# Side-chain recognition between a nanobody and a DUF3144 protein

The target is a DUF3144 domain-containing protein from Oceanospirillaceae.

Target sequence: MSTDENLFDEAFVEATNRLIEIANEMGAKYGDHKMGVAFIYAAARYNAYIAAGSVTDADELAGKRDKAVEYFTDRFRQLYDGNLQDYIANFDEYMGAAAEEEATAETAH

Starting nanobody, numbered sequentially along the chain: QVQLQESGGGLVQAGGSLRLSCTYSGQIKKTRYLGWFRQAPGKERETVATIGRYNDFTQYADAVKGRFTISRDNAKDTVYLEMNSLKPEDTAVYYCASISRKKGLGLSLNWGQGTQVTVSS

Computed backbone of the complex, before any changes:
């Protein structure tokens, strides 16, 4: 089975944007912290489902448990770290009014 | 918006090597991931390799693992694809790409104009 299914592509961007739209809506309704907890749980639940689908029985899944946890947590760590470094490098743009004015002026042109 | 300009394509014999370069400019602070995609005649564009802007989180298509290496130089706003042990099936137009953040936490995918790589047997 190919690992190419994990590659970032147009489908990845589309799916990510739809999930973020939902997260923004729920965060506005229930608060950002509640949504953050829910998002982590949903990611873990869905990826556990994927791992279970790759085996034929519970004993096989149990044999892969430690590696599956290691794979998921390492990948999540790298993605989260990259996003935190983006916020660190661009903190004032993300959290300041100047970035919104610059983007609005560019789109309004 | 991020502008992308590829260079380094050309004609090479099977078994040979080629290095592609891509400079990116404009709103480069919005870039989250950089990458190379390719489109062979009659086929859909496919991901070849990607790399994180701020860390070395990398992905490679199975078809190129061990032969291609993606790298970046943030000081030069440049991403590279080192292509070794080239095969005729690597013949394609190679596109530099960025996955950038947009307002509201979302992402967008942008492409360069492409550079032709032709591998003769």

Every verdict on binding comes from scoring a predicted interface, so structures and outcomes alike are computed, not measured.

## 1. F57G + G104M

Binder F57, in CDR2, rests against target F8, R75, Q78 and L79, while the backbone of G104, in CDR3, hydrogen-bonds to target N24. The mutant is predicted to bind far worse. G57 only grazes target Q78, and the N24 bond disappears. Stripping away a broad nonpolar contact is probably costly, although either substitution could contribute.

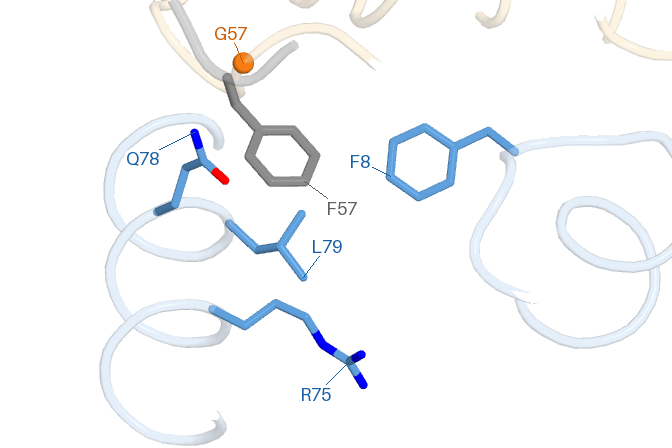
F57G beside target F8, R75, Q78 and L79, with the old side chain gray, the new orange and target residues blue. Dashes in these pictures mark polar contacts in a single prediction; the text goes by what most predictions agree on, which may be fewer bonds.

## 2. R101S + G106L

In CDR3, R101 forms salt bridges with target D86 and E93 and contacts Y94; G106 scarcely reaches target N17 and I20. The modelled interface improves, and this mutant becomes the template. L106 lies against target N17 and I20, plausibly filling space that glycine leaves empty. S101 hydrogen-bonds to target D86, while binder K30 takes over the E93 salt bridge.

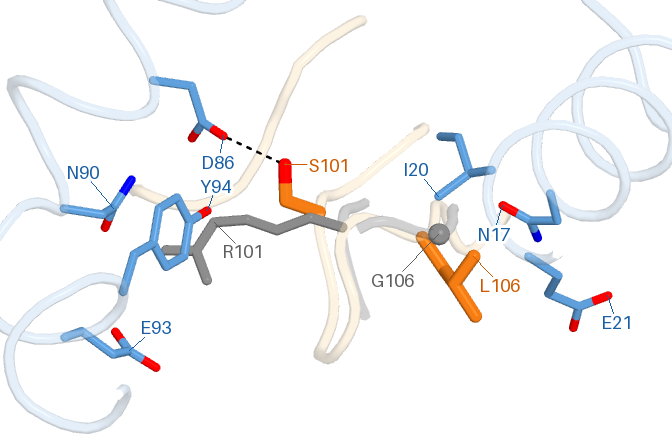
R101S + G106L with target N17, I20, D86, E93 and Y94.

## 3. Y33P + I99T + L109M

Y33 in CDR1 touches target F8; in CDR3, I99 touches target F8 and V13, and L109 target E10. The predicted effect is strongly negative. The nanobody shifts, P33 nearly leaves target F8, and T99 loses target V13, although M109 broadens its contacts. Poorer packing from positions 33 and 99 may be responsible.

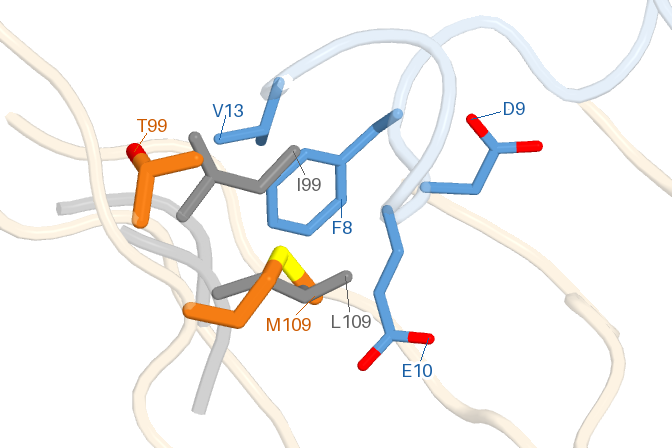
L109M + I99T with target F8, D9, E10 and V13.

## 4. K29Y + I99M + L105V

Binder K29 hydrogen-bonds to target A89 and N90, I99 meets target F8 and V13, and L105 meets target I20. The mutant is far inferior by the score. No reliable arrangement of the complex emerges, so contacts cannot explain the loss.

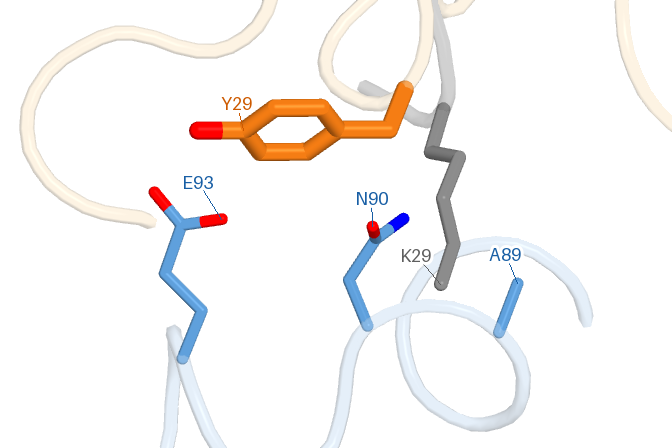
K29Y with target A89, N90 and E93.

## 5. K29R + Y54L + L105I

Y54 in CDR2 lies across target Q85, D86 and A89. K29 bonds to target A89 and N90, and L105 touches target I20. This mutant is expected to be a much weaker binder. R29 and I105 preserve their contacts, whereas L54 loses target A89 and the backbone bond to Q85, making it the likeliest culprit.

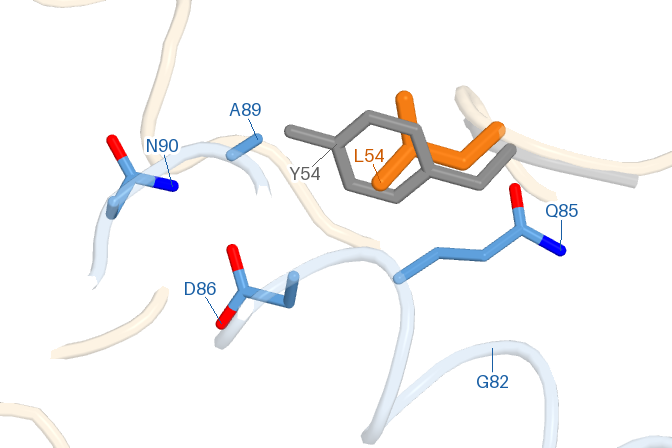
Y54L with target Q85, D86 and A89.

## 6. Y33H + L107I

Binder Y33 contacts target F8, while L107 sits against target F12 and T16 and bonds through its backbone to N17. The modelled interface deteriorates sharply. H33 still meets target F8, and I107 trades target F12 for V13. Binder K29 and K30 lose their polar links, suggesting a disturbance along CDR1.

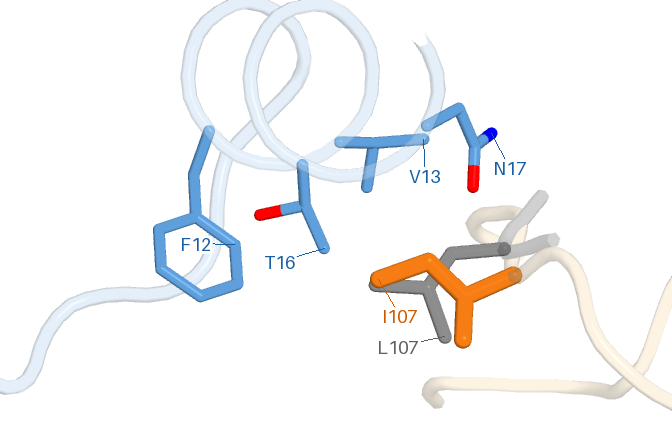
L107I with target F12, V13, T16 and N17.

## 7. F57K + L109S

Binder F57 spans target F8, R75, Q78 and L79, and L109 leans on target E10. Predicted binding is much worse. K57 retains only target Q78, and S109 has no lasting contact. Lysine probably suits this site poorly, bringing positive charge near an arginine and two hydrophobic side chains.

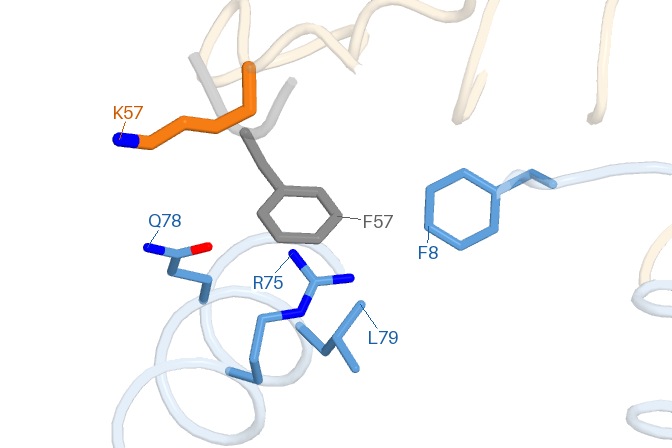
F57K with target F8, R75, Q78 and L79.

## 8. Y54N + Q59M + G104L

Q59 in CDR2 hydrogen-bonds to the target backbone at N6 and F8. Y54 covers target Q85, D86 and A89, and G104 bonds to target N24. By the score, the mutant is greatly inferior, and its placement is uncertain. Methionine cannot reproduce the amide's hydrogen bonds, one possible cause among several.

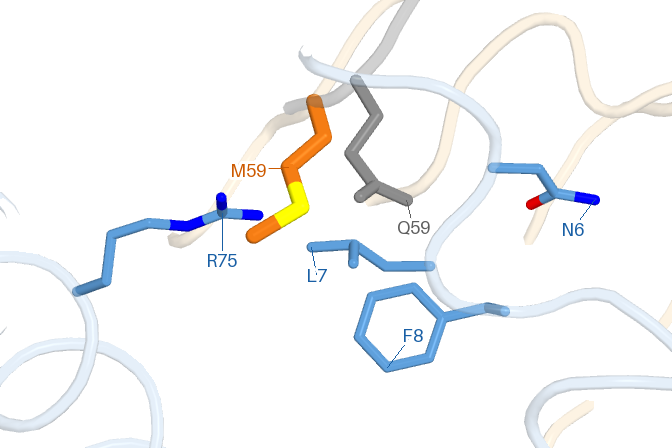
Q59M with target N6, L7, F8 and R75.

## 9. R32H + I99K

R32 in CDR1 hydrogen-bonds to target G82 and N83, and I99 adjoins target F8 and V13. The predicted effect is large and negative. No dependable pose is available to interpret, but placing lysine's charge against a hydrophobic patch is a plausible liability.

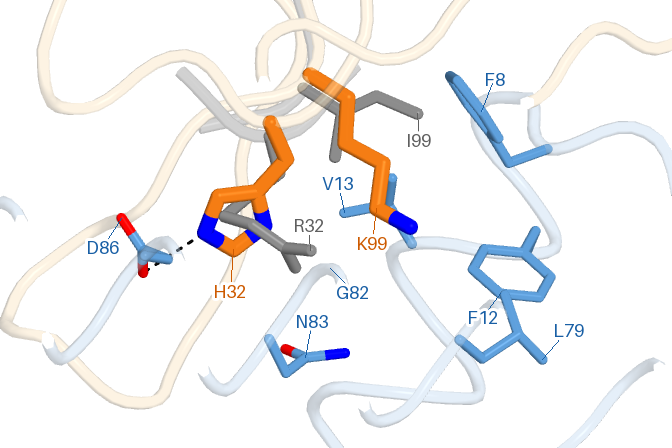
R32H + I99K with target F8, V13, G82, N83 and D86.

## 10. Y54F + I99M

Binder Y54 contacts target Q85, D86 and A89, and I99 contacts target F8 and V13. A far weaker binder is expected. F54 keeps the packing but loses the backbone bond to target Q85, and M99 adds target F12. Binder N55 also loses its bond to target Q78. These modest differences do not readily explain so large a decline.

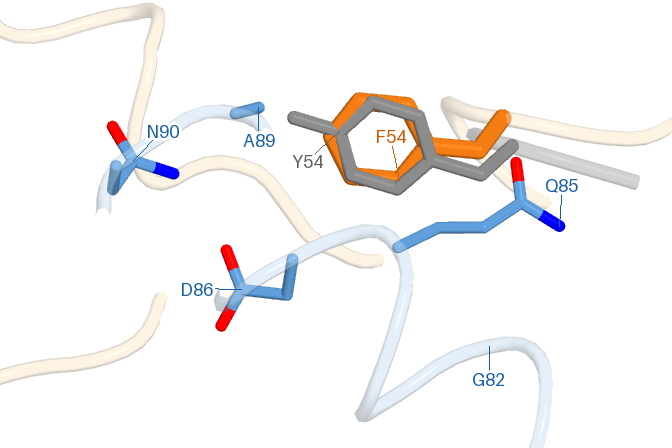
Y54F with target Q85, D86, A89 and N90.

## 11. Y54Q + F57V + Q59D

Within CDR2, Y54 covers target Q85, D86 and A89, F57 bridges target F8 and the helix around Q78, and Q59 bonds to target N6 and F8. The modelled interface deteriorates severely. Q54 and D59 merely skim the target, and V57 makes no persistent contact. The smaller side chains apparently release much of this loop's grip.

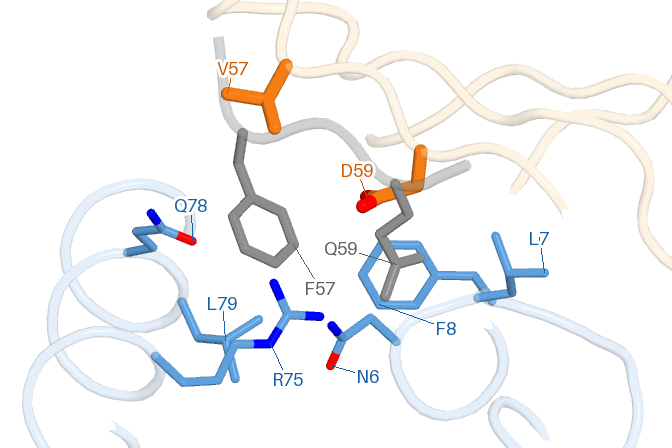
Q59D + F57V with target N6, L7, F8, R75, Q78 and L79.

## 12. I99Q + S101I + L106Y

In CDR3, I99 touches target F8 and V13, S101 bonds to target D86, and L106 touches target N17 and I20. The mutant is predicted to bind much worse, with no well-defined docking. Added polarity at 99, a lost hydroxyl at 101 or extra bulk at 106 could each matter.

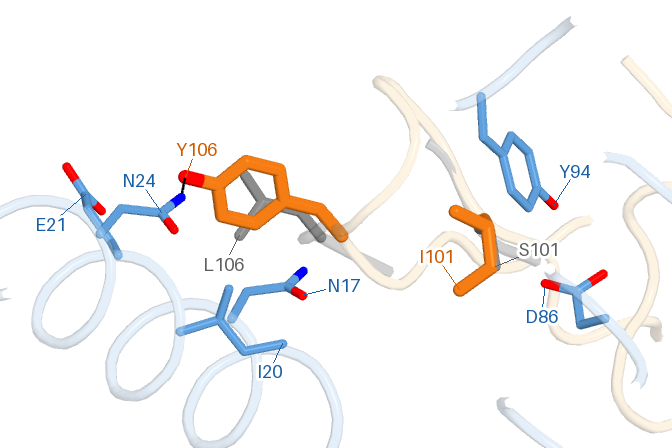
L106Y + S101I with target N17, I20, D86 and Y94.

## 13. F57P + L107I

Binder F57 lies against target F8, R75, Q78 and L79, and L107 against target F12 and T16. The score ranks this mutant as inferior. P57 reaches only target Q78, while I107 again exchanges target F12 for V13. Proline probably covers too little of the surface that the ring vacates.

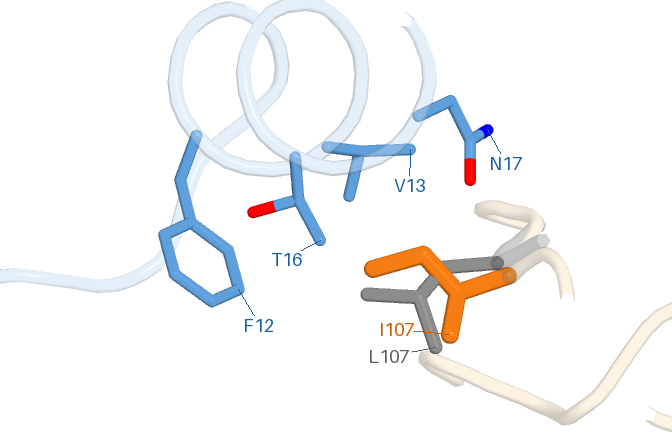
L107I with target F12, V13, T16 and N17.

## 14. K29Q + Y54L + L109K

Binder K29 and Y54 engage the target helix from Q85 to N90, and L109 touches target E10. The predicted effect is heavily negative. Lysine might seem a natural partner for that glutamate, but the complex is modelled too uncertainly to show any pairing or assign a cause.

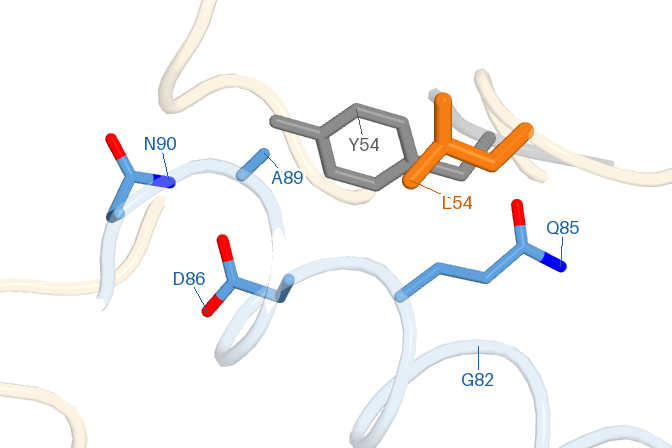
Y54L with target Q85, D86, A89 and N90.

## 15. R32L + Y54R + L109M

Binder R32 bonds to target G82 and N83, Y54 covers target Q85, D86 and A89, and L109 meets target E10. The mutant is predicted to bind better and becomes the template. L32 rests on target D86 without arginine's hydrogen bonds. R54 keeps target Q85 and A89, including the backbone bond, and M109 reaches target D9 as well as E10. Long, flexible side chains at 54 and 109 may fit these surfaces well, though no substitution can be credited alone.

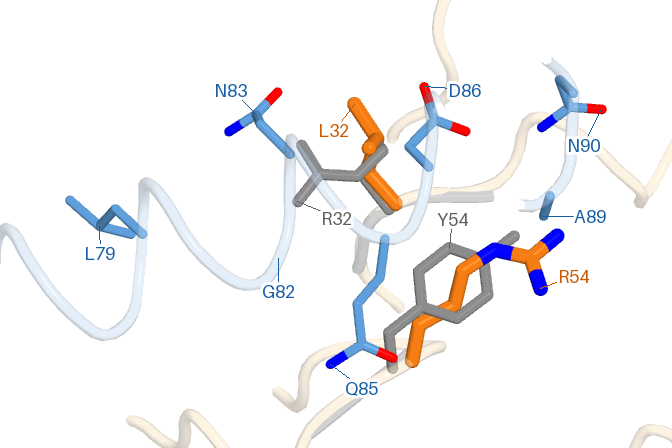
Y54R + R32L with target G82, N83, Q85, D86 and A89.

## 16. L32Y + Q59H + L106I

Binder L32 touches target D86, Q59 holds the target backbone at N6 and F8, and L106 meets target N17 and I20. This is expected to be a far weaker binder. Its position on the target is unresolved, leaving the cause open.

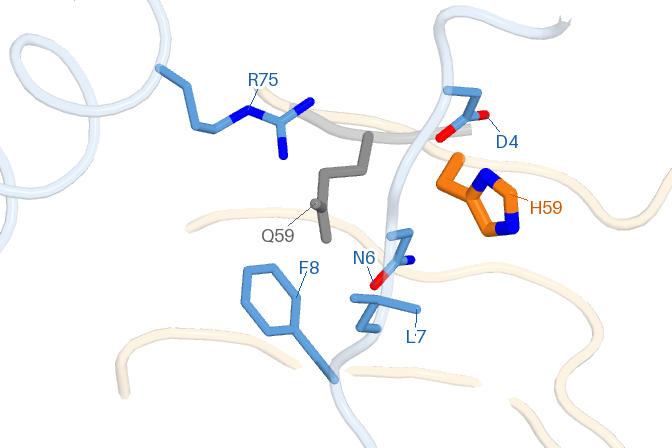
Q59H with target N6, L7 and F8.

## 17. F57M + L107I

Binder F57 contacts target F8, R75, Q78 and L79; L107 touches target T16 and bonds to N17. Predicted binding is essentially unchanged, and the template is retained. M57 keeps all four partners, and I107 adds target V13. Hydrophobic reach, more than aromaticity, seems to be what position 57 needs.

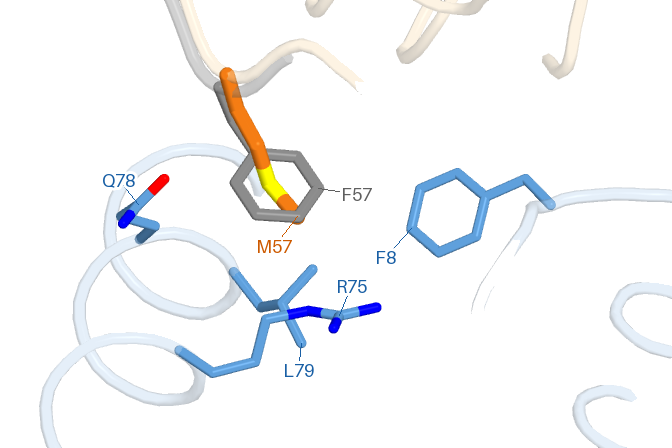
F57M with target F8, R75, Q78 and L79.

## 18. L32Y + L106Y

Binder L32 sits on target D86, and L106 on target N17 and I20. The modelled interface deteriorates greatly. Y32 gains a hydrogen bond to target D86 and Y106 one to target N24, but binder R54 loses its packing and N55 its bond to target Q78. The bulky rings may make their contacts at the expense of CDR2.

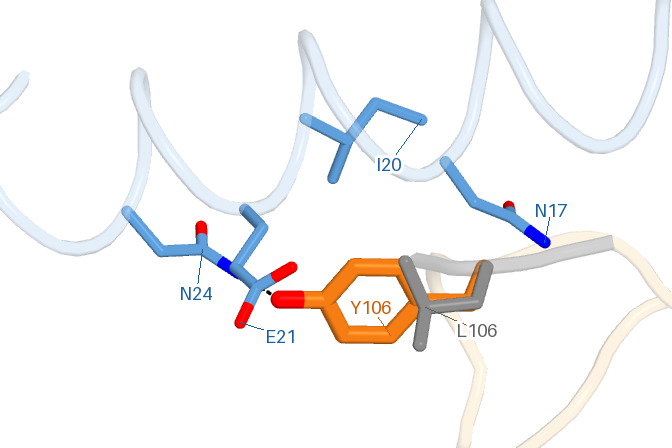
L106Y with target N17, I20, E21 and N24.

## 19. T50V + Q59A + L107S

Binder T50 just brushes target F8, Q59 bonds to target N6 and F8, and L107 rests on target T16. The mutant scores as far inferior. V50 now packs against target F8, but A59 loses both hydrogen bonds and S107 loses target T16. Those losses probably outweigh the added packing.

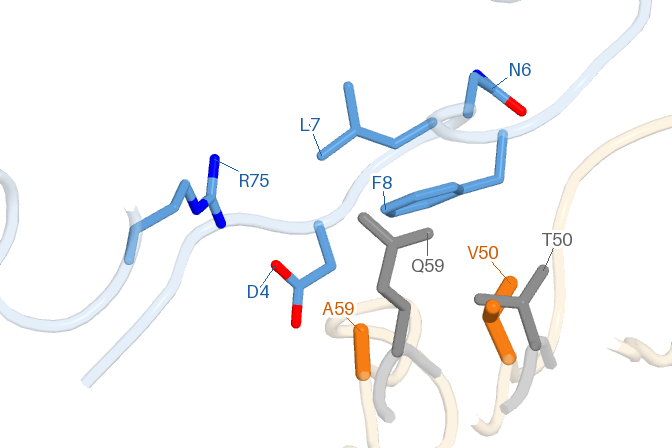
Q59A + T50V with target D4, N6, L7 and F8.

## What the target asks of a binder

The best design is mutant 15, which carries R32L + Y54R + R101S + G106L + L109M and is predicted to bind far better than the starting nanobody.

Final sequence: QVQLQESGGGLVQAGGSLRLSCTYSGQIKKTLYLGWFRQAPGKERETVATIGRRNDFTQYADAVKGRFTISRDNAKDTVYLEMNSLKPEDTAVYYCASISSKKGLLLSMNWGQGTQVTVSS

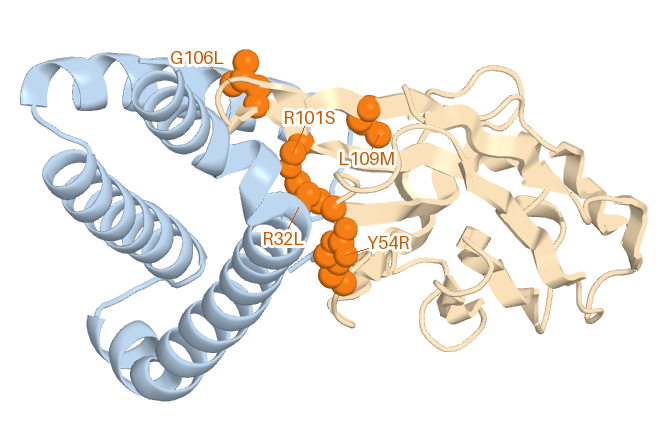
The final complex, with the target pale blue, the binder pale orange and side chains that differ from the start as orange spheres.

The predictions favor enclosing target F8 with binder Y33, I99 and a large hydrophobic residue at 57, either phenylalanine or methionine. Beside them, Q59 and framework T47 hydrogen-bond to the target backbone. Every mutant altering 33, 59 or 99 fares much worse, though always with other substitutions present.

Along target T16, N17 and I20, the models favor leucine at binder position 106 and leucine or isoleucine at 107. Near target D86 they favor binder L32, R54 and a small polar S101, with K30 pairing with target E93. M109 covers target D9 and E10. The favorable substitutions are supported only in combination.

The predictions argue against short or charged residues at binder position 57, polar ones at 99, loss of the amide at 59, and paired tyrosines at 32 and 106. An added contact appears to be worth little when established ones are lost with it.